# Fitting a nanobody to a nonpolar patch on HARBI1

A phenylalanine on a helix marks the site considered here, on the putative nuclease HARBI1 from Strongyloidea. Beside it lie an arginine and an alanine, and nearby strands contribute valines and a leucine. All structures and binding effects below are inferred by computation, not observed.

Target sequence: MVGAIDGTHVKIIAPRESEDSYVSRKGYHSINVGAIADLDTKFLWISVAFPGKALDSRVFRSNVLYRDFSAGRKQGVLLGDSAYRLENFLLKPYLGDRMTEPQRRFTEALQRGRVCVGRAFEALKRQFLSLHTELQYDPESAAKIINAAVCLRNLCIATSERVH

Starting nanobody: EVQLQESGGGLVQAGGSLRLSCAASGRTFSLFIMGWFRQAPGKEREFVAEIFWYPDTTYYADSVKGRFTISRDNAKNTVYLQMNSLKPEDTAVYYCAAILIRDLGVAYWGQGTQVTVSS

The two are predicted to dock like this:
Amino acid sequence: MVGAIDGTHVKIIAPRESEDSYVSRKGYHSINVGAIADLDTKFLWISVAFPGKALDSRVFRSNVLYRDFSAGRKQGVLLGDSAYRLENFLLKPYLGDRMTEPQRRFTEALQRGRVCVGRAFEALKRQFLSLHTELQYDPESAAKIINAAVCLRNLCIATSERVH
Amino acid sequence: EVQLQESGGGLVQAGGSLRLSCAASGRTFSLFIMGWFRQAPGKEREFVAEIFWYPDTTYYADSVKGRFTISRDNAKNTVYLQMNSLKPEDTAVYYCAAILIRDLGVAYWGQGTQVTVSS
């Protein structure tokens, strides 16, 4: 598995239970959707289980996918932002003004490879406007809707590739 | 545990071309960055080119830009250096290198292949 990893927030109405957990850092209620996308903006992995208060790194590190990569059961590489932990399978940019030339080249290449996950989220929310606005559902139902939308987005990508 | 084997070196006249190959074997899935370095007699080893296999991004030393092209075949775990418009100053031993992401240092070197450009 090779792709870029990031999170996006999908707004929901205030849930009846555990409301505080769903308040994002920007003050609205959300699910923190973790995803991995490839260069064709296809979703390779998605997490819809975490409330909006959860950090992107926690969403990933709590998942079976993280354990499979760490144990060597799954091979590949993920391109993350600086908030993720550096791992043998997860790359992150260097920060600051004092980068060596190799560090600068590495960070530039990484950022080029990470554009795709942002584009994947934008395309998803553009195709399914309710993911851009606010889902009028409890967290469990919202998670099912998000998962279905991602599957349909991937299907649309697959049907567009049928012609040479 | 990574092994690198260069090939394709030789003697060529100025203005000529050569293609170097580097086959990687062993635990290669952890190698993001492959590169070429060269060492002329009496000089320090210098950077020539590097390639990131994902995304497919390349970098070159100023002295070889426009003349050399690095490429990679991920299915074969092989890196190539196409050298065009060769000059006598390109004469060196060329080394394939595998660069670790964690410190961006060279972890594995090939044995080297001699390139000699006659005037």

Residues are numbered sequentially along each chain, without an antibody numbering scheme. The nanobody's CDR2 loop initially spans the target's helix and strands, while its CDR3 meets the target's Phe106. Every swap is in the binder, and each candidate is made from the best design so far.

## 1. Positions 57 and 59

Computationally, the binder carrying Thr57→Ile and Tyr59→Phe in CDR2 binds more favorably than the starting design. Ile57 keeps threonine's contact with the target's Ala109 and adds Arg112. Phe59 gives up hydrogen bonds to the target's Glu108 and Arg105 backbone, but rests against both residues and Ala109. Nonpolar coverage of the helix plausibly outweighs those bonds, and both swaps are carried forward.

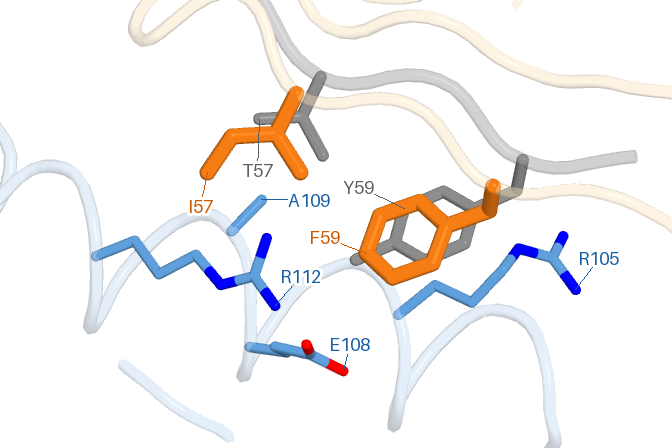
Thr57→Ile and Tyr59→Phe beside Arg105, Glu108, Ala109 and Arg112, with old side chains gray, new ones orange and target residues blue. Here and below, any dashes link polar atoms that lie close in one sampled model; only those that persist from model to model count as bonds in the text.

## 2. Positions 29 and 54

Against the best design so far, Phe29→Leu in CDR1 with Tyr54→Asp in CDR2 likely loses on binding. Phe29 only grazed the target's Gln75, and leucine makes no lasting contact. Tyr54 lay against the target's Val2, Gly3, Leu39 and Leu79 and hydrogen-bonded to the Leu39 backbone. Aspartate retains only Leu39, and the pose shifts, suggesting that charge suits this nonpolar patch poorly.

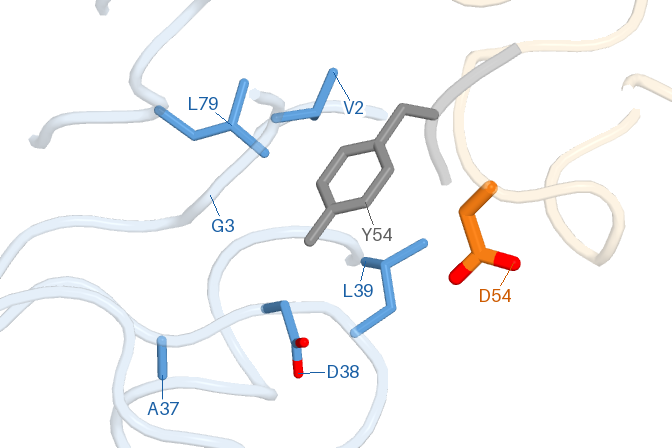
Tyr54→Asp near the target's Val2, Leu39 and Leu79.

## 3. Positions 32, 53 and 59

The next variant combines Phe32→Leu in CDR1 with Trp53→Phe and Phe59→Gln in CDR2, and its predicted binding is far weaker. No reliable pose emerges. The original rings covered the target's Val77, Val2 and helix, respectively; polar glutamine may cover the helix poorly, but no swap is isolated.

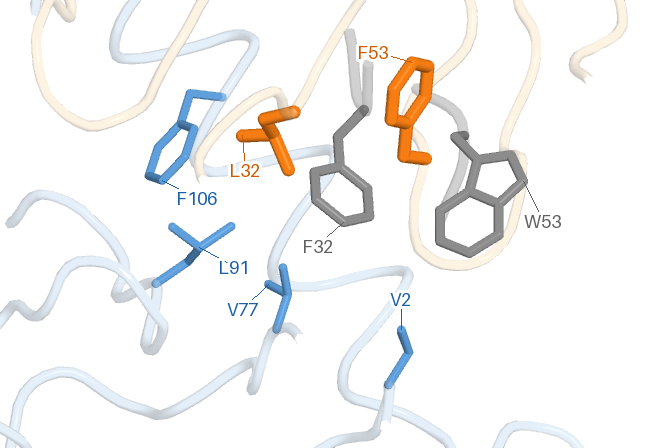
Phe32→Leu and Trp53→Phe near the target's Val2, Val77 and Leu91.

## 4. Positions 57 and 59

Predicted affinity after Ile57→Phe and Phe59→Leu stands far below that of the best design so far, with no dependable placement. Both original residues touched the target's Ala109. Since the replacements remain nonpolar, shape probably matters along this helix too.

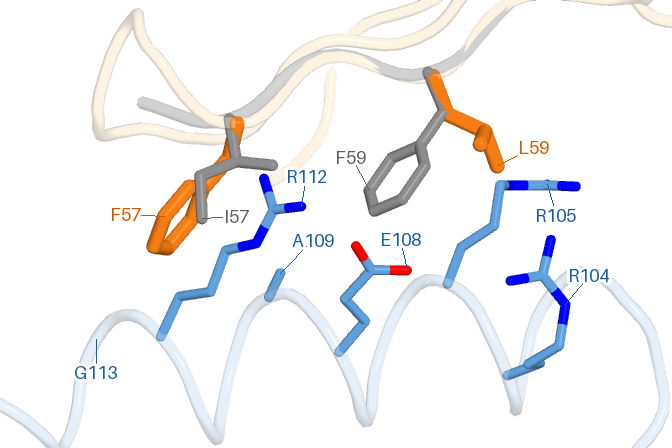
Ile57→Phe and Phe59→Leu, overlaid on the earlier pose near the target's Arg105, Ala109 and Arg112.

## 5. Positions 32, 52 and 59

In silico, the affinity of the Phe32→Gln, Phe52→Arg and Phe59→Tyr variant declines sharply, and its pose is unresolved. Phe52, in CDR2, sat against the target's Phe106 and Ala109. Tyr59 was tolerated at the start, so suspicion falls on the polar groups introduced there and opposite the target's Val77.

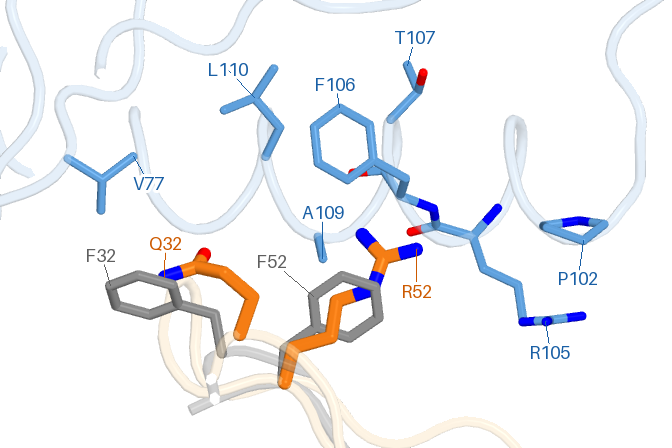
Phe32→Gln and Phe52→Arg, overlaid on the earlier pose near the target's Val77, Phe106 and Ala109.

## 6. Positions 52 and 57

In comparison to the best design so far, the binder carrying Phe52→Glu and Ile57→Phe shows a large loss of predicted affinity and no convincing pose. Burying a carboxylate against the target's Phe106 would be costly, although Phe57, shared with candidate 4, may also contribute.

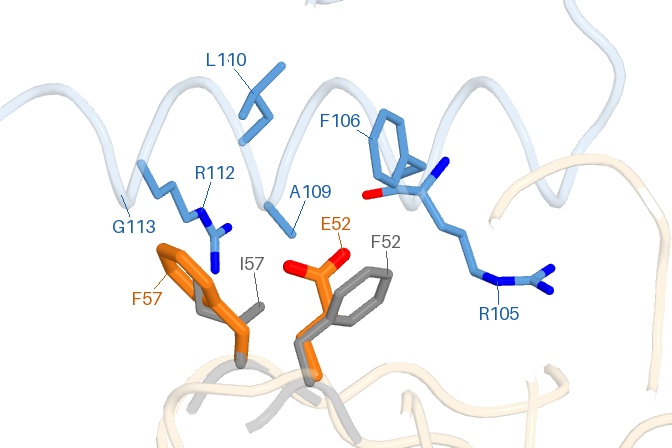
Phe52→Glu and Ile57→Phe, overlaid on the earlier pose near the target's Phe106, Ala109 and Arg112.

## 7. Positions 29, 52 and 54

Computationally, the binder carrying Phe29→Val, Phe52→Ile and Tyr54→His binds much less favorably. It adopts a different pose: Ile52 meets the target's Lys144, Ile145 and Ala148, His54 brushes Lys144, and Val29 finds no stable partner. Losing the ring against the target's Phe106 may help dislodge CDR2.

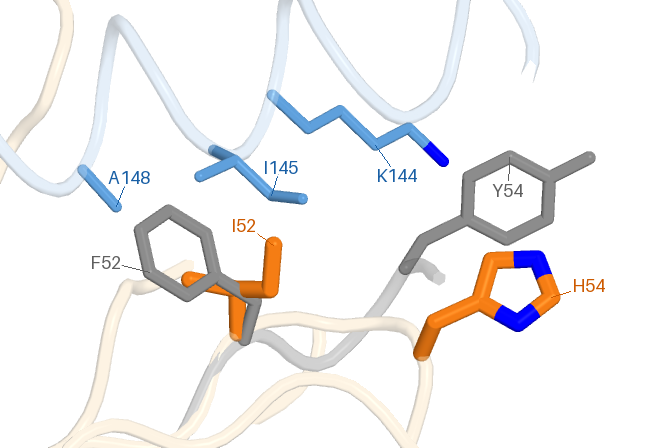
Phe52→Ile and Tyr54→His near the target's Lys144, Ile145 and Ala148, with the old binder overlaid on the new pose.

## 8. Positions 54 and 57

Against the best design so far, Tyr54→Arg with Ile57→Arg likely loses heavily on binding. The complex cannot be modelled with confidence. In the previous pose, one new positive charge would face the target's nonpolar Val2 and Leu79, and the other could repel its Arg112.

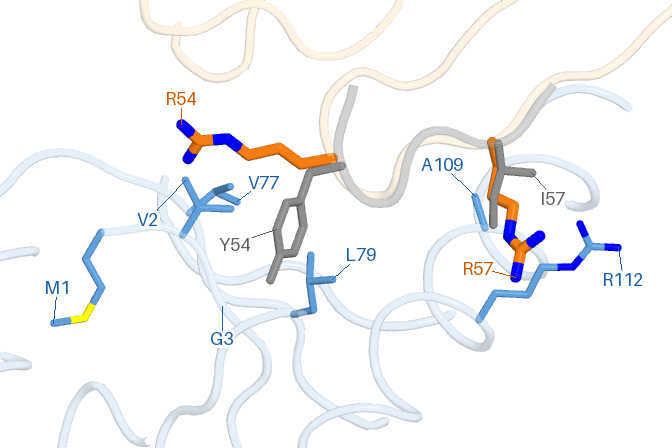
Tyr54→Arg and Ile57→Arg, overlaid on the earlier pose near the target's Val2, Leu79 and Arg112.

## 9. Positions 32 and 54

For the Phe32→Pro and Tyr54→Thr variant, predicted binding is weaker than that of the best design so far. Pro32 hardly reaches the target's Val77, and Thr54 keeps only Leu39 among tyrosine's partners. The binder's Pro55 also leaves the target's Gly113. The strands seem to lose nonpolar cover without compensation.

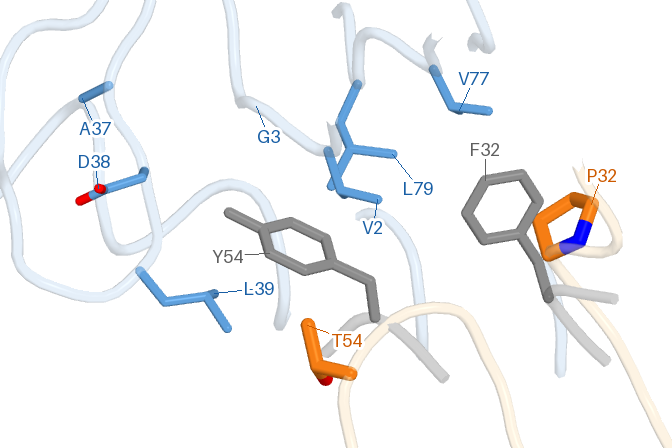
Phe32→Pro and Tyr54→Thr near the target's Leu39, Val77 and Leu79.

## 10. Positions 54 and 59

Modelled affinity after Tyr54→Leu and Phe59→Val stands far below that of the best design so far. Leu54 retains the target's Val2 and Leu39 but loses Gly3, Leu79 and the hydrogen bond. Val59 reaches only the target's Arg105, apparently too short to span Glu108 and Ala109. New contacts from the binder's Trp53 and Thr58 do not compensate.

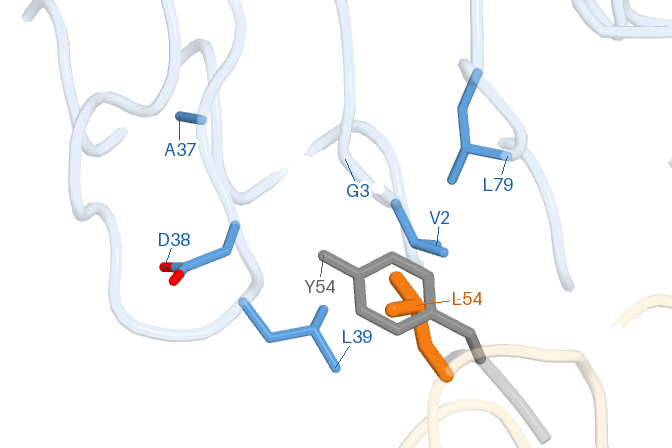
Tyr54→Leu near the target's Val2, Leu39 and Leu79.

## 11. Positions 50 and 59

In silico, the affinity of the Glu50→Trp and Phe59→Arg variant falls steeply, leaving no credible pose. Glu50, in CDR2, formed a salt bridge with the target's Arg105. Removing that countercharge while placing another arginine alongside is a plausible cause.

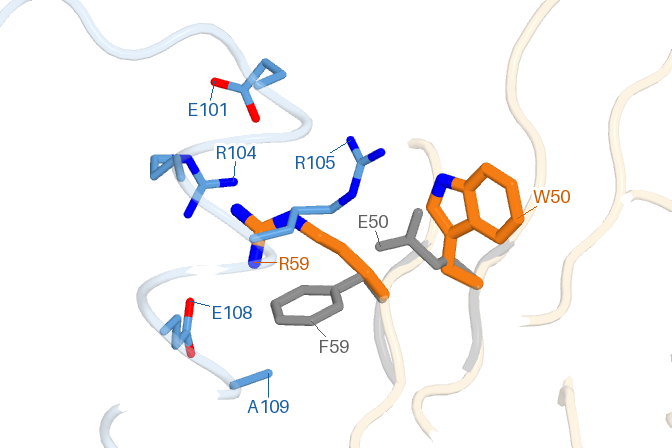
Glu50→Trp and Phe59→Arg, overlaid on the earlier pose near the target's Arg105 and Glu108.

## 12. Positions 29, 54 and 59

In comparison to the best design so far, the binder carrying Phe29→Ser, Tyr54→Arg and Phe59→Tyr loses much of its predicted affinity. Its placement is uncertain. Phe29 was peripheral and Tyr59 previously tolerated, which points tentatively to arginine facing the target's Val2 and Leu39.

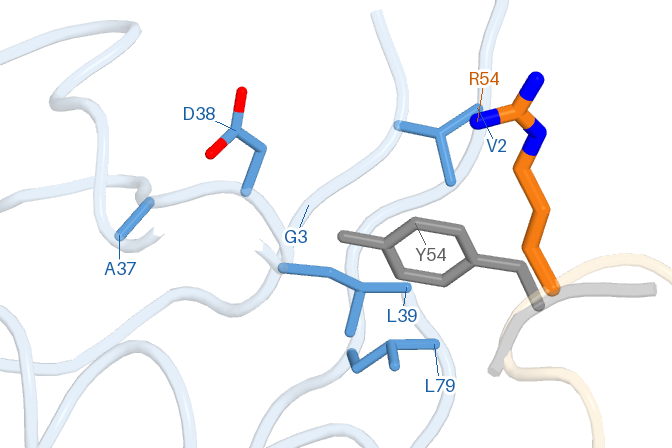
Tyr54→Arg, overlaid on the earlier pose near the target's Val2, Leu39 and Leu79.

## 13. Positions 32, 52 and 59

Computationally, the binder carrying Phe32→Tyr, Phe52→Leu and Phe59→Asp binds far less favorably and settles into no clear pose. Tyrosine adds a hydroxyl near the target's Val77, leucine offers Phe106 less surface, and aspartate could repel Glu108. Any of these may contribute.

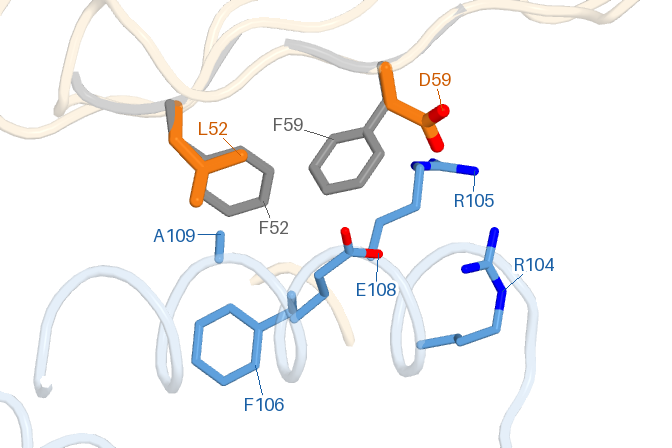
Phe52→Leu and Phe59→Asp, overlaid on the earlier pose near the target's Phe106 and Glu108.

## 14. Positions 32, 54 and 103

Against the best design so far, Phe32→Ile, Tyr54→Pro and Asp103→Asn likely wins on binding. Ile32 preserves contact with the target's Val77. Pro54 forgoes tyrosine's hydrogen bond and wider reach, lying against the target's Val2 and Val77, while position 103, in CDR3, still has no regular contact. The binder's Ile33 now meets the target's Phe106, and its Phe52 reaches Leu91. Proline may shape CDR2 favorably, though its role is not isolated. All three swaps are carried forward.

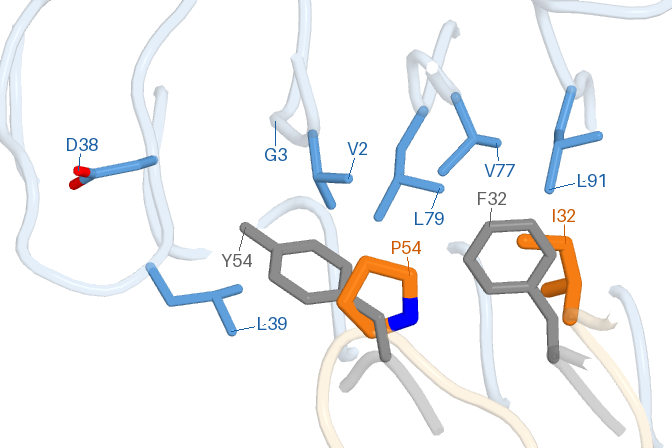
Phe32→Ile and Tyr54→Pro near the target's Val2, Val77 and Leu91.

## 15. Positions 54, 55 and 99

With Pro54→Arg and Pro55→Val in CDR2 and Ile99→Val in CDR3, predicted binding is far weaker, and no pose is trustworthy. Pro55 touched the target's Leu39 and Gly113, whereas Ile99 had no persistent partner. Arg54 again accompanies a large loss, consistent with charge being unwelcome there.

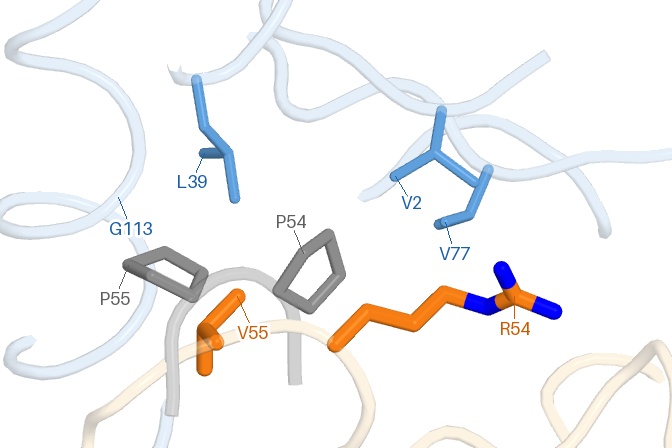
Pro54→Arg and Pro55→Val, overlaid on the earlier pose near the target's Val2, Leu39 and Val77.

## 16. Positions 53 and 55

Predicted affinity after Trp53→Leu and Pro55→Val stands above that of the best design so far. Val55 keeps proline's contacts with the target's Leu39 and Gly113, so valine alone is unlikely to explain candidate 15. The binder's Glu50 lies more closely against the target's Arg105, but positions 53 and 54 both leave Val2, and Ile33 leaves Phe106. The contacts do not readily explain the gain. Both swaps are kept.

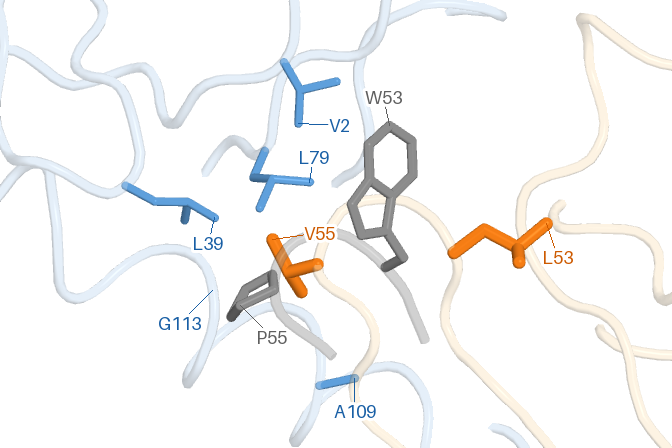
Trp53→Leu and Pro55→Val near the target's Val2, Leu39 and Gly113.

## What the target asks of a binder

Candidate 16 is the best overall, with a confidently modelled interface and far stronger predicted binding than the start. It carries Phe32→Ile, Trp53→Leu, Tyr54→Pro, Pro55→Val, Thr57→Ile, Tyr59→Phe and Asp103→Asn.

Final nanobody: EVQLQESGGGLVQAGGSLRLSCAASGRTFSLIIMGWFRQAPGKEREFVAEIFLPVDITFYADSVKGRFTISRDNAKNTVYLQMNSLKPEDTAVYYCAAILIRNLGVAYWGQGTQVTVSS

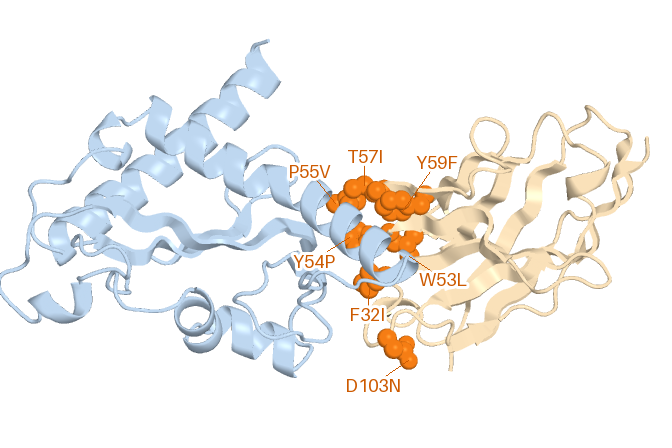
The final complex, with the target pale blue, the binder pale orange and side chains differing from the start as orange spheres.

The predictions favor a nonpolar core around the target's Phe106. The binder's Phe52 covers it along with Leu79, Leu91, Ala109 and Leu110, supported by the binder's Ile101 and Leu104, which were never varied. Along the helix, they favor branched Ile57 against the target's Ala109 and Arg112, aromatic Phe59 across Arg105 to Ala109, and acidic Glu50 paired with Arg105. At the edge, compact nonpolar residues fit: Ile32 and Pro54 on the target's Val77, and Val55 on its Leu39 and Gly113.

Because swaps always came in combination, individual effects remain inferences. Even so, the predictions argue against charge at binder positions 52, 54, 57 and 59, a bulky ring at 57, and removal of the rings at 52 and 59 or the acid at 50.